# Side-chain substitutions in a nanobody against phosphoheptose isomerase 1

The nanobody covered a patch of bacterial phosphoheptose isomerase 1 where loops, a strand and parts of helices met, mixing acidic, polar and hydrophobic side chains.

Target: MKNFLKEYADKESQLITNLSATEFQKAIDILNDAYKKGKQIFIVGNGGSASTANHFVCDLGKNGVQKKGQRRFRIISLSDNTEKITAFGNDVAFEEIFSEQLENLMNDGDVLIVLSASGNSPNLIKACEFAEKKNAKIIGLTGFDGGKVMNFAHSNLIVQAESYEQIEDVHLMILHMIVSYYKVYPNVLTD

Starting nanobody: QVQLVESGGGSVQAGGSLRLSCAASGSLDSFRRVAWFRQAPGKGREGVAVIIQGPMYADAVKGRFTISQDNAKNTLYLQMNSLKPEDTAMYYCAAALRGGGGSIFGSEGNYDYWGQGTQVTVSS

Structure prediction before any mutation:
């Protein structure tokens, strides 16, 4: 048991330490530009990554801008409306559950954040295809080799591991790092 | 079309070192994945080291081999230290334009370009 906990922790620390500073900066630049232009930011994920998507909406949307009177990020999860997910899944296809919601909501030049350990889930790929047609910027948080999401994304934050648990841990850490970044450097949004 | 040309193979005694080079005719940083594979006699081709955003290694070579990329020279390297007879194989450079392989190394079909190979022979 002690060796299992240590091995888990050591690998996790390595994954965090090896995150690409260049790709993190690209993600920040995309979010900064979207904020300055008043663009919407959509976030999507399946299963546990749906919960992570919904969590980030609160963190960024409430805490990403803390100065009283300053407008906040327009961040929206497509993983939080059970009614739309089940209706589109039942009446259209499960692979369309996110792209159909984007059809209602996404404007040209908006942003899509995709959370996918494998990077290959069909409903996330369909969302990426739709976003590309809208000239959206795409931020991919993935694992393994980046999957097919890597081919669409303008920022690729790939957790190079094959453990779903550790990939998903690091995805949440990345999203917390983004919120923390804006708390430490709030003036990047107004400069 | 991109061409990949390996060099630096040869014969060395166990414990020795070799450095493999893979010269690309195009920009290496346009690829989503660059890798070294090897094939021992009578065995399948196996992944040795890969760069996606950072280096990853097969367990058998971890700590002994180092993959690196020089984008200014469009060259991929494999530094091989503490060589063992089990490392004897034809070594291949590979590059992929797109992701989607489903694993860190992927399979042969996940790579778009391959070099001709360079032989590494490690004697006892």
């Amino acid at each position: 048991m002690k060796n299992f906990l240590k091995e888990y922790a050591d690998k996790e620390s390595q994954l965090i330490t090896n995150l690409s500073a260049t790709e993190f900066q690209k993600a920040i630049d995309i979010l900064n530009d979207a904020y300055k232009k008043g663009k919407q930011i959509f976030i999507v994920g399946n299963g546990g990554s749906a919960s992570t998507a919904n969590h980030f909406v609160c963190d960024l949307g409430k805490n990403g801008v803390q100065k009283k009177g300053q407008r906040r990020f327009r961040i929206i999860s497509l993983s939080d409306n059970t009614e739309k997910i089940t209706a589109f899944g039942n009446d259209v296809a499960f692979e369309e559950i996110f792209s159909e919601q984007l059809e209602n909501l996404m404007n040209d030049g908006d942003v899509l954040i995709v959370l996918s350990a494998s990077g290959n889930s069909p409903n996330l790929i369909k969302a990426c295809e739709f976003a590309e047609k809208k000239n959206a910027k795409i931020i991919g948080l993935t694992g393994f080799d980046g999957g097919k999401v890597m081919n669409f994304a303008h920022s690729n934050l790939i957790v190079q591991a094959e453990s779903y648990e550790q990939i998903e841990d690091v995805h949440l850490m990345i999203l917390h790092m983004i919120v923390s970044y804006y708390k430490v450097y709030p003036n990047v949004l107004t400069d | 079309q991109v061409q990949l040309v390996e060099s630096g193979g040869g014969s060395v005694q166990a414990g020795g070192s070799l450095r493999l080079s893979c010269a690309a005719s195009g920009s290496l940083d346009s690829f989503r994945r660059v890798a070294w594979f090897r094939q021992a006699p009578g065995k399948g081709r196996e992944g040795v080291a890969v760069i996606i955003q950072g280096p990853m290694y097969a367990d058998a070579v971890k700590g002994r081999f180092t993959i690196s990329q020089d984008n200014a020279k469009n060259t991929l390297y494999l530094q091989m230290n503490s060589l063992k007879p089990e490392d004897t194989a034809m070594y291949y450079c590979a590059a992929a334009l797109r992701g989607g392989g489903g694993s860190i190394f992927g399979s042969e079909g996940n790579y778009d370009y391959w070099g001709q190979g360079t032989q590494v022979t490690v004697s006892s």

Nothing was measured: structures were predicted, and each outcome came from comparing modelled interfaces. Every mutant was made from, and judged against, the best design so far, called the parent. Substitutions were always in the nanobody, and numbering was sequential along each chain.

## 1. Gly54→Lys and Ile104→Arg

This mutant underperformed in silico. In the parent, the backbone of Gly54 (CDR2) hydrogen-bonded to target Gln160, while Ile104 (CDR3) rested against target Phe144, Gln160 and Glu162. The mutant could not be placed reliably, so either long, charged side chain may have been responsible.

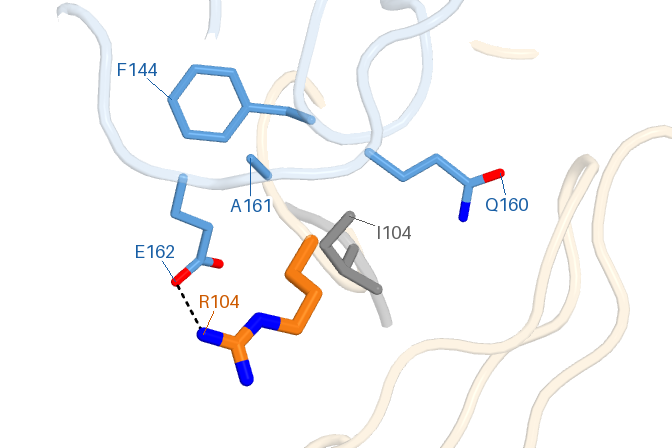
Ile104→Arg beside target Phe144, Gln160 and Glu162, with the old side chain gray, the new one orange and target residues blue. In every panel, a dashed line is a polar contact in that particular model; a bond that most other predictions lack is treated as absent in the text.

## 2. Ser103→Met and Ile104→Glu

Predicted binding was far weaker. Ser103 had only grazed the target, and the mutant had no dependable pose. Glutamate at 104 would plausibly trade hydrophobic contact for repulsion from target Glu162, though methionine may also have contributed.

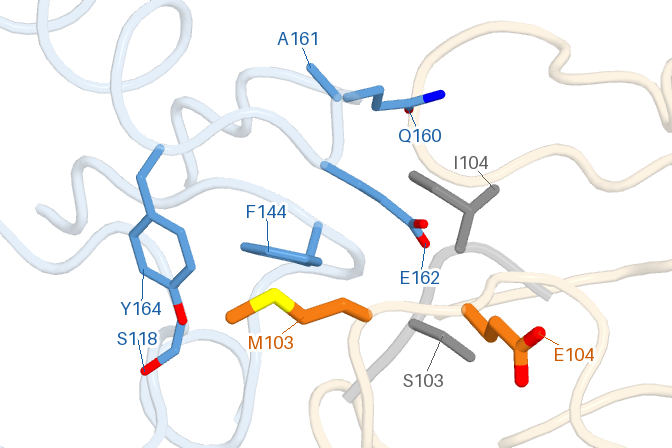
Ile104→Glu and Ser103→Met, laid onto the parent's pose, near target Phe144, Gln160 and Glu162.

## 3. Met56→Phe and Gly99→Phe

The pair made a better predicted binder and became the parent. Gly99 (CDR3) had offered only a backbone hydrogen bond to target Asn151. Phe99 kept it and laid its ring against target Met150, Asn151, Asn156 and Ile158.

Phe56 touched target Gln160 less than methionine had. Nanobody Arg32 lost contact with target Met150, and Ile104 lost its backbone bond to target Glu162. The ring at 99, covering partly hydrophobic surface, was thus the likelier source of the gain.

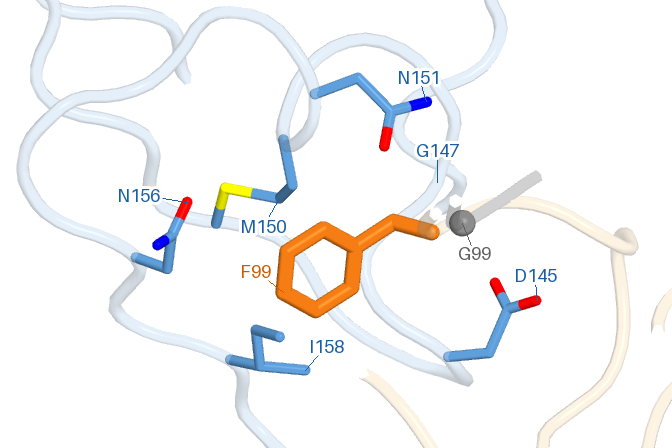
Gly99→Phe among target Met150, Asn151, Asn156 and Ile158.

## 4. Phe56→Gly and Phe99→Leu

By the model, this mutant was much less likely to bind, and its position was uncertain. Leucine may have covered the target's Met150 patch less well than a flat ring, or glycine may have loosened CDR2.

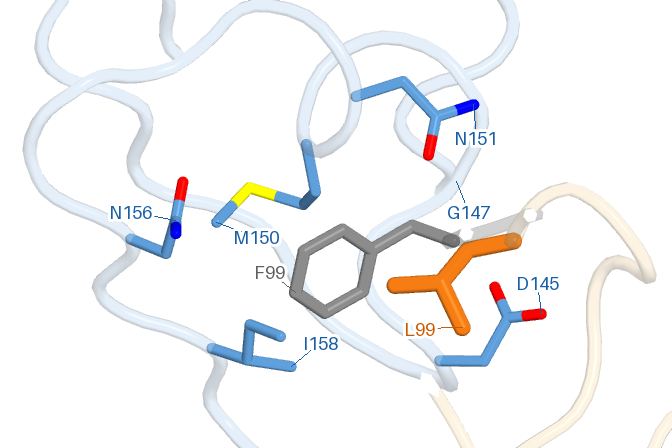
Phe99→Leu near target Met150, Asn151 and Ile158.

## 5. Phe99→Tyr and Gly101→Arg

The result was a poorer predicted binder. Tyr99 met target Gly147 and Met150 but lost the contacts with Asn151, Asn156 and Ile158. Arg101 gave up glycine's backbone bond to target Asp145 and sat near target Lys148, where like charges probably repelled.

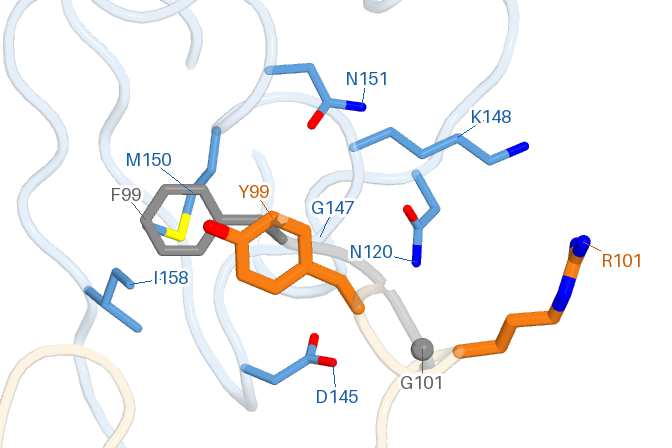
Phe99→Tyr and Gly101→Arg near target Asp145, Lys148 and Met150.

## 6. Gln53→Met and Arg98→His

Predicted binding fell sharply. Gln53 (CDR2) had hydrogen-bonded to the target backbone at Asn156 and Ile158. Methionine touched target Glu23, Met150 and Ile158 but lacked the amide for those bonds, a plausible cost. His98 also largely lost arginine's contact with target Asn151, and nanobody Phe99 lost packing there and at Asn156.

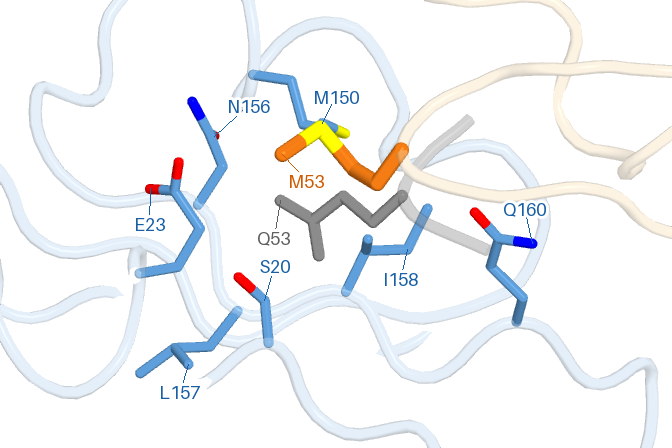
Gln53→Met beside target Glu23, Met150, Asn156 and Ile158.

## 7. Phe99→Tyr and Gly100→Asp

The parent outperformed this mutant in silico. Tyr99 retained most of phenylalanine's contacts this time, which cast suspicion on Asp100. It brought a negative charge close to target Asp145, and nanobody Gly102 lost its backbone bond to that residue.

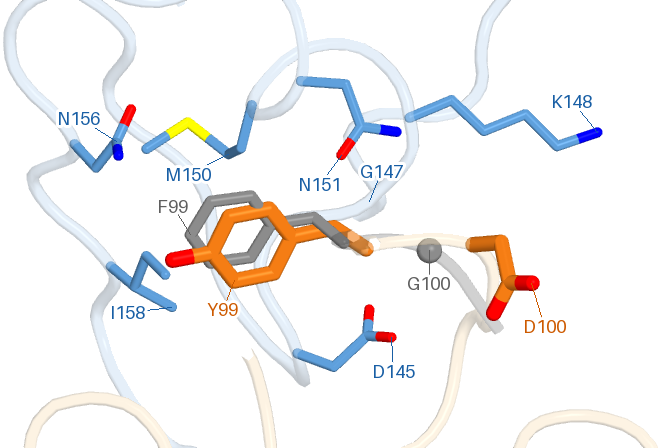
Phe99→Tyr and Gly100→Asp near target Asp145, Met150 and Asn151.

## 8. Gly54→Ala and Ser103→Thr

Predicted binding was stronger, and both substitutions were carried forward. Ala54 preserved the backbone bond to target Gln160 and added contact with target Asn18, suggesting room for a methyl group. Thr103 only brushed the target, but neighboring Ile104 regained its backbone bond to target Glu162. Either change could have helped.

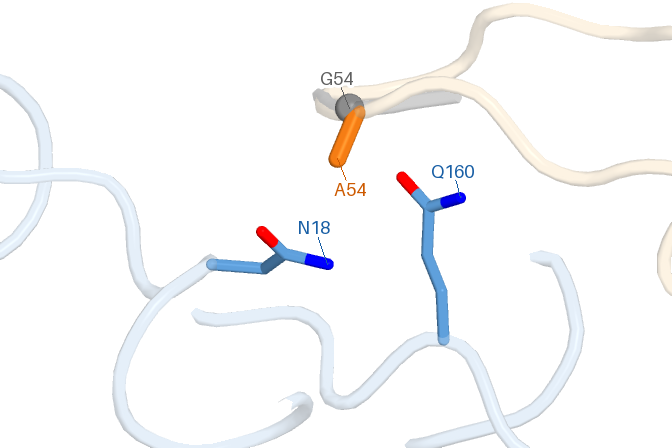
Gly54→Ala beside target Asn18 and Gln160.

## 9. Gly100→Ile and Gly102→Arg

This mutant was less likely to bind, by the model. Ile100 gained a backbone bond to target Asp145, while Arg102 lost one and reached target Ser118. Nanobody Ile104 again lost its bond to target Glu162, perhaps because replacing these flexible glycines reshaped the loop.

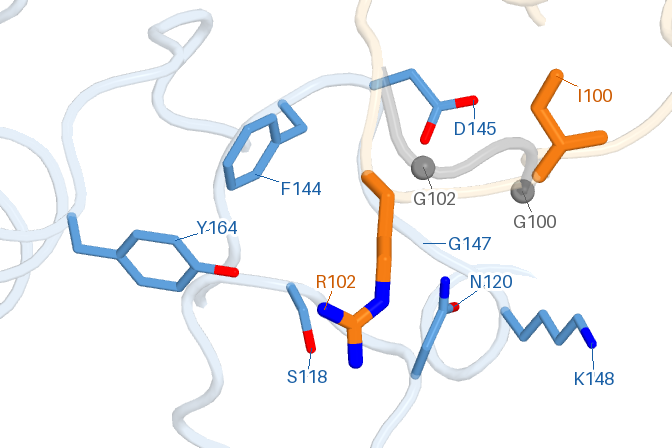
Gly100→Ile and Gly102→Arg near target Ser118, Asp145 and Lys148.

## 10. Gly102→Tyr and Asn110→Asp

Predicted binding was essentially unchanged, and the parent stayed. Tyr102 exchanged the backbone bond to target Asp145 for contact with target Asn120, to which nanobody Gly101 now bonded. Position 110 had no lasting target contact either way. Position 102 could apparently accommodate some bulk.

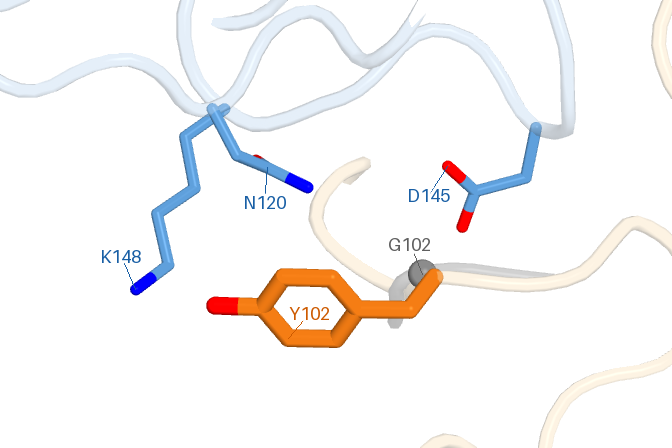
Gly102→Tyr near target Asn120 and Asp145.

## 11. Leu97→Gly and Gly101→Ser

This mutant outperformed the parent in silico and replaced it. Ser101 kept the backbone bond to target Asp145 and added a side-chain hydrogen bond, a natural role for a hydroxyl beside a carboxylate. Position 97 made no sustained target contact, though glycine may have let CDR3 settle differently.

Nanobody Arg32 returned to target Met150 and bonded to its backbone. Phe99 gained contact with target Asp145, while both it and Arg98 lost interactions with target Asn151.

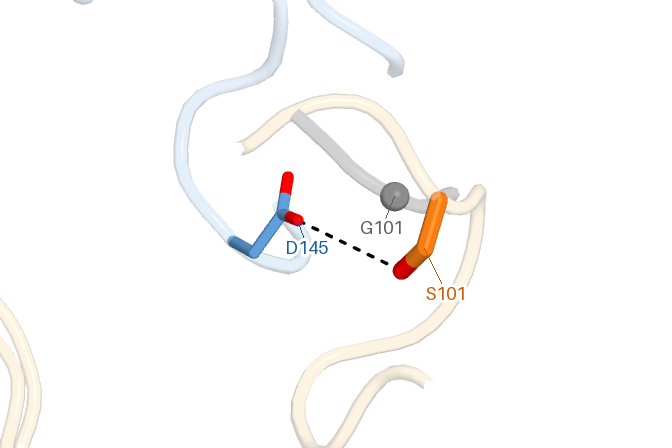
Gly101→Ser beside target Asp145.

## 12. Arg32→Tyr and Ile104→Tyr

These substitutions gave a far poorer predicted binder, with no reliable placement. They removed both Arg32 (CDR1), which held target Met150, and Ile104, which lay against target Phe144, Gln160, Ala161 and Glu162. Either loss could have explained it.

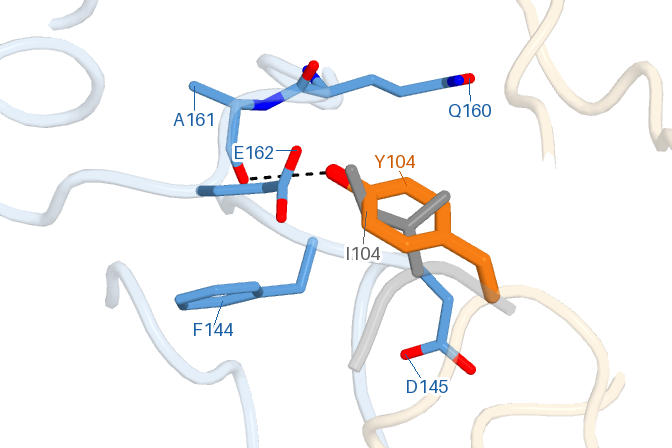
Ile104→Tyr near target Phe144, Gln160, Ala161 and Glu162.

## 13. Gly100→Ile and Gly102→Asp

The mutant underperformed badly in silico. Gly100's backbone had by now bonded to target Asn120 and Asp145, whereas isoleucine leaned on target Lys148 instead. Asp102 merely skimmed target Phe144. The side-chain bonds of nanobody Ser101 and Arg32 disappeared, as did Phe99's contact with target Met150, suggesting disruption beyond the substituted positions.

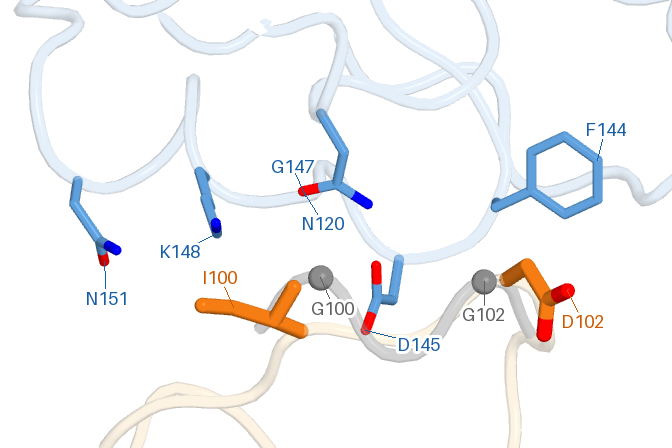
Gly100→Ile and Gly102→Asp near target Asn120, Phe144, Asp145 and Lys148.

## 14. Arg32→Ala and Pro55→Asp

Predicted binding was weaker. Alanine lost arginine's packing and hydrogen bond at target Met150, the likeliest cause. Position 55 only glanced off target Gln160 before and after, although losing proline might have altered CDR2.

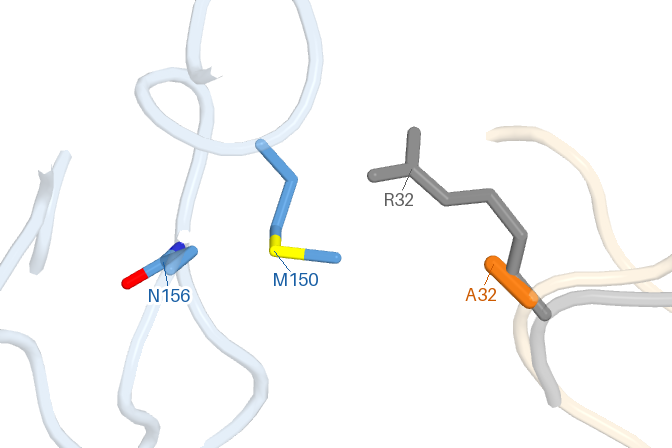
Arg32→Ala near target Met150 and Asn156.

## 15. Pro55→Ser and Thr103→Phe

By the model, binding became much less likely. Ser55 lost proline's faint contact with target Gln160, which nanobody Ile52 now touched, and Phe103 remained marginal beside target Asp145 and Glu162. These contacts did not explain so large a drop.

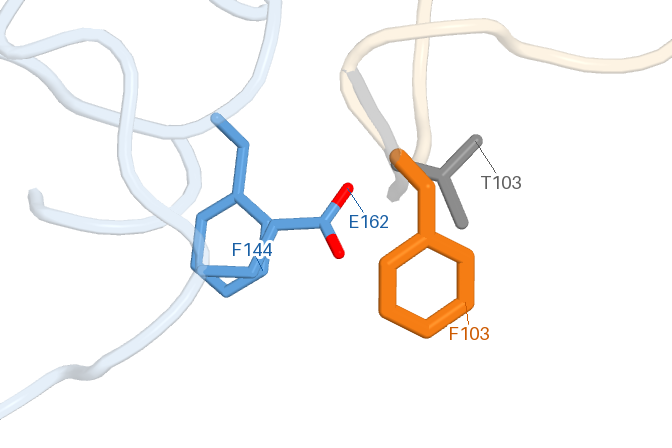
Thr103→Phe near target Phe144 and Glu162.

## What the predictions favored

Mutant 11 was the best design, carrying Gly54→Ala, Met56→Phe, Leu97→Gly, Gly99→Phe, Gly101→Ser and Ser103→Thr. It was a far better predicted binder than the start, with moderate confidence in its modelled interface.

Final nanobody: QVQLVESGGGSVQAGGSLRLSCAASGSLDSFRRVAWFRQAPGKGREGVAVIIQAPFYADAVKGRFTISQDNAKNTLYLQMNSLKPEDTAMYYCAAAGRFGSGTIFGSEGNYDYWGQGTQVTVSS

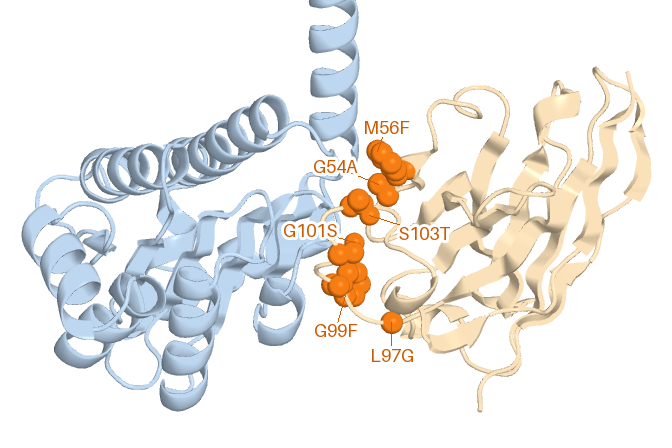
The final complex, with the target pale blue, the nanobody pale orange and side chains differing from the start as orange spheres.

Substitutions always came in pairs, so individual preferences remained inferences. Around target Asp145, the predictions favored a salt bridge from nanobody Arg33, packing from Ile52, a small hydroxyl at 101 and glycine at 100. Target Met150 suited a phenylalanine ring at 99 and arginine at 32. Along the target's Asn156–Gln160 stretch, the favored partners were a hydrogen-bonding amide at 53 and a small side chain at 54. Target Phe144 and Glu162 suited hydrophobic Ile104, next to a modest residue at 103.

The predictions argued against like charges near target Asp145 or Lys148, bulk at 100 or 103, and replacing nanobody Arg32, Gln53, Pro55 or Ile104.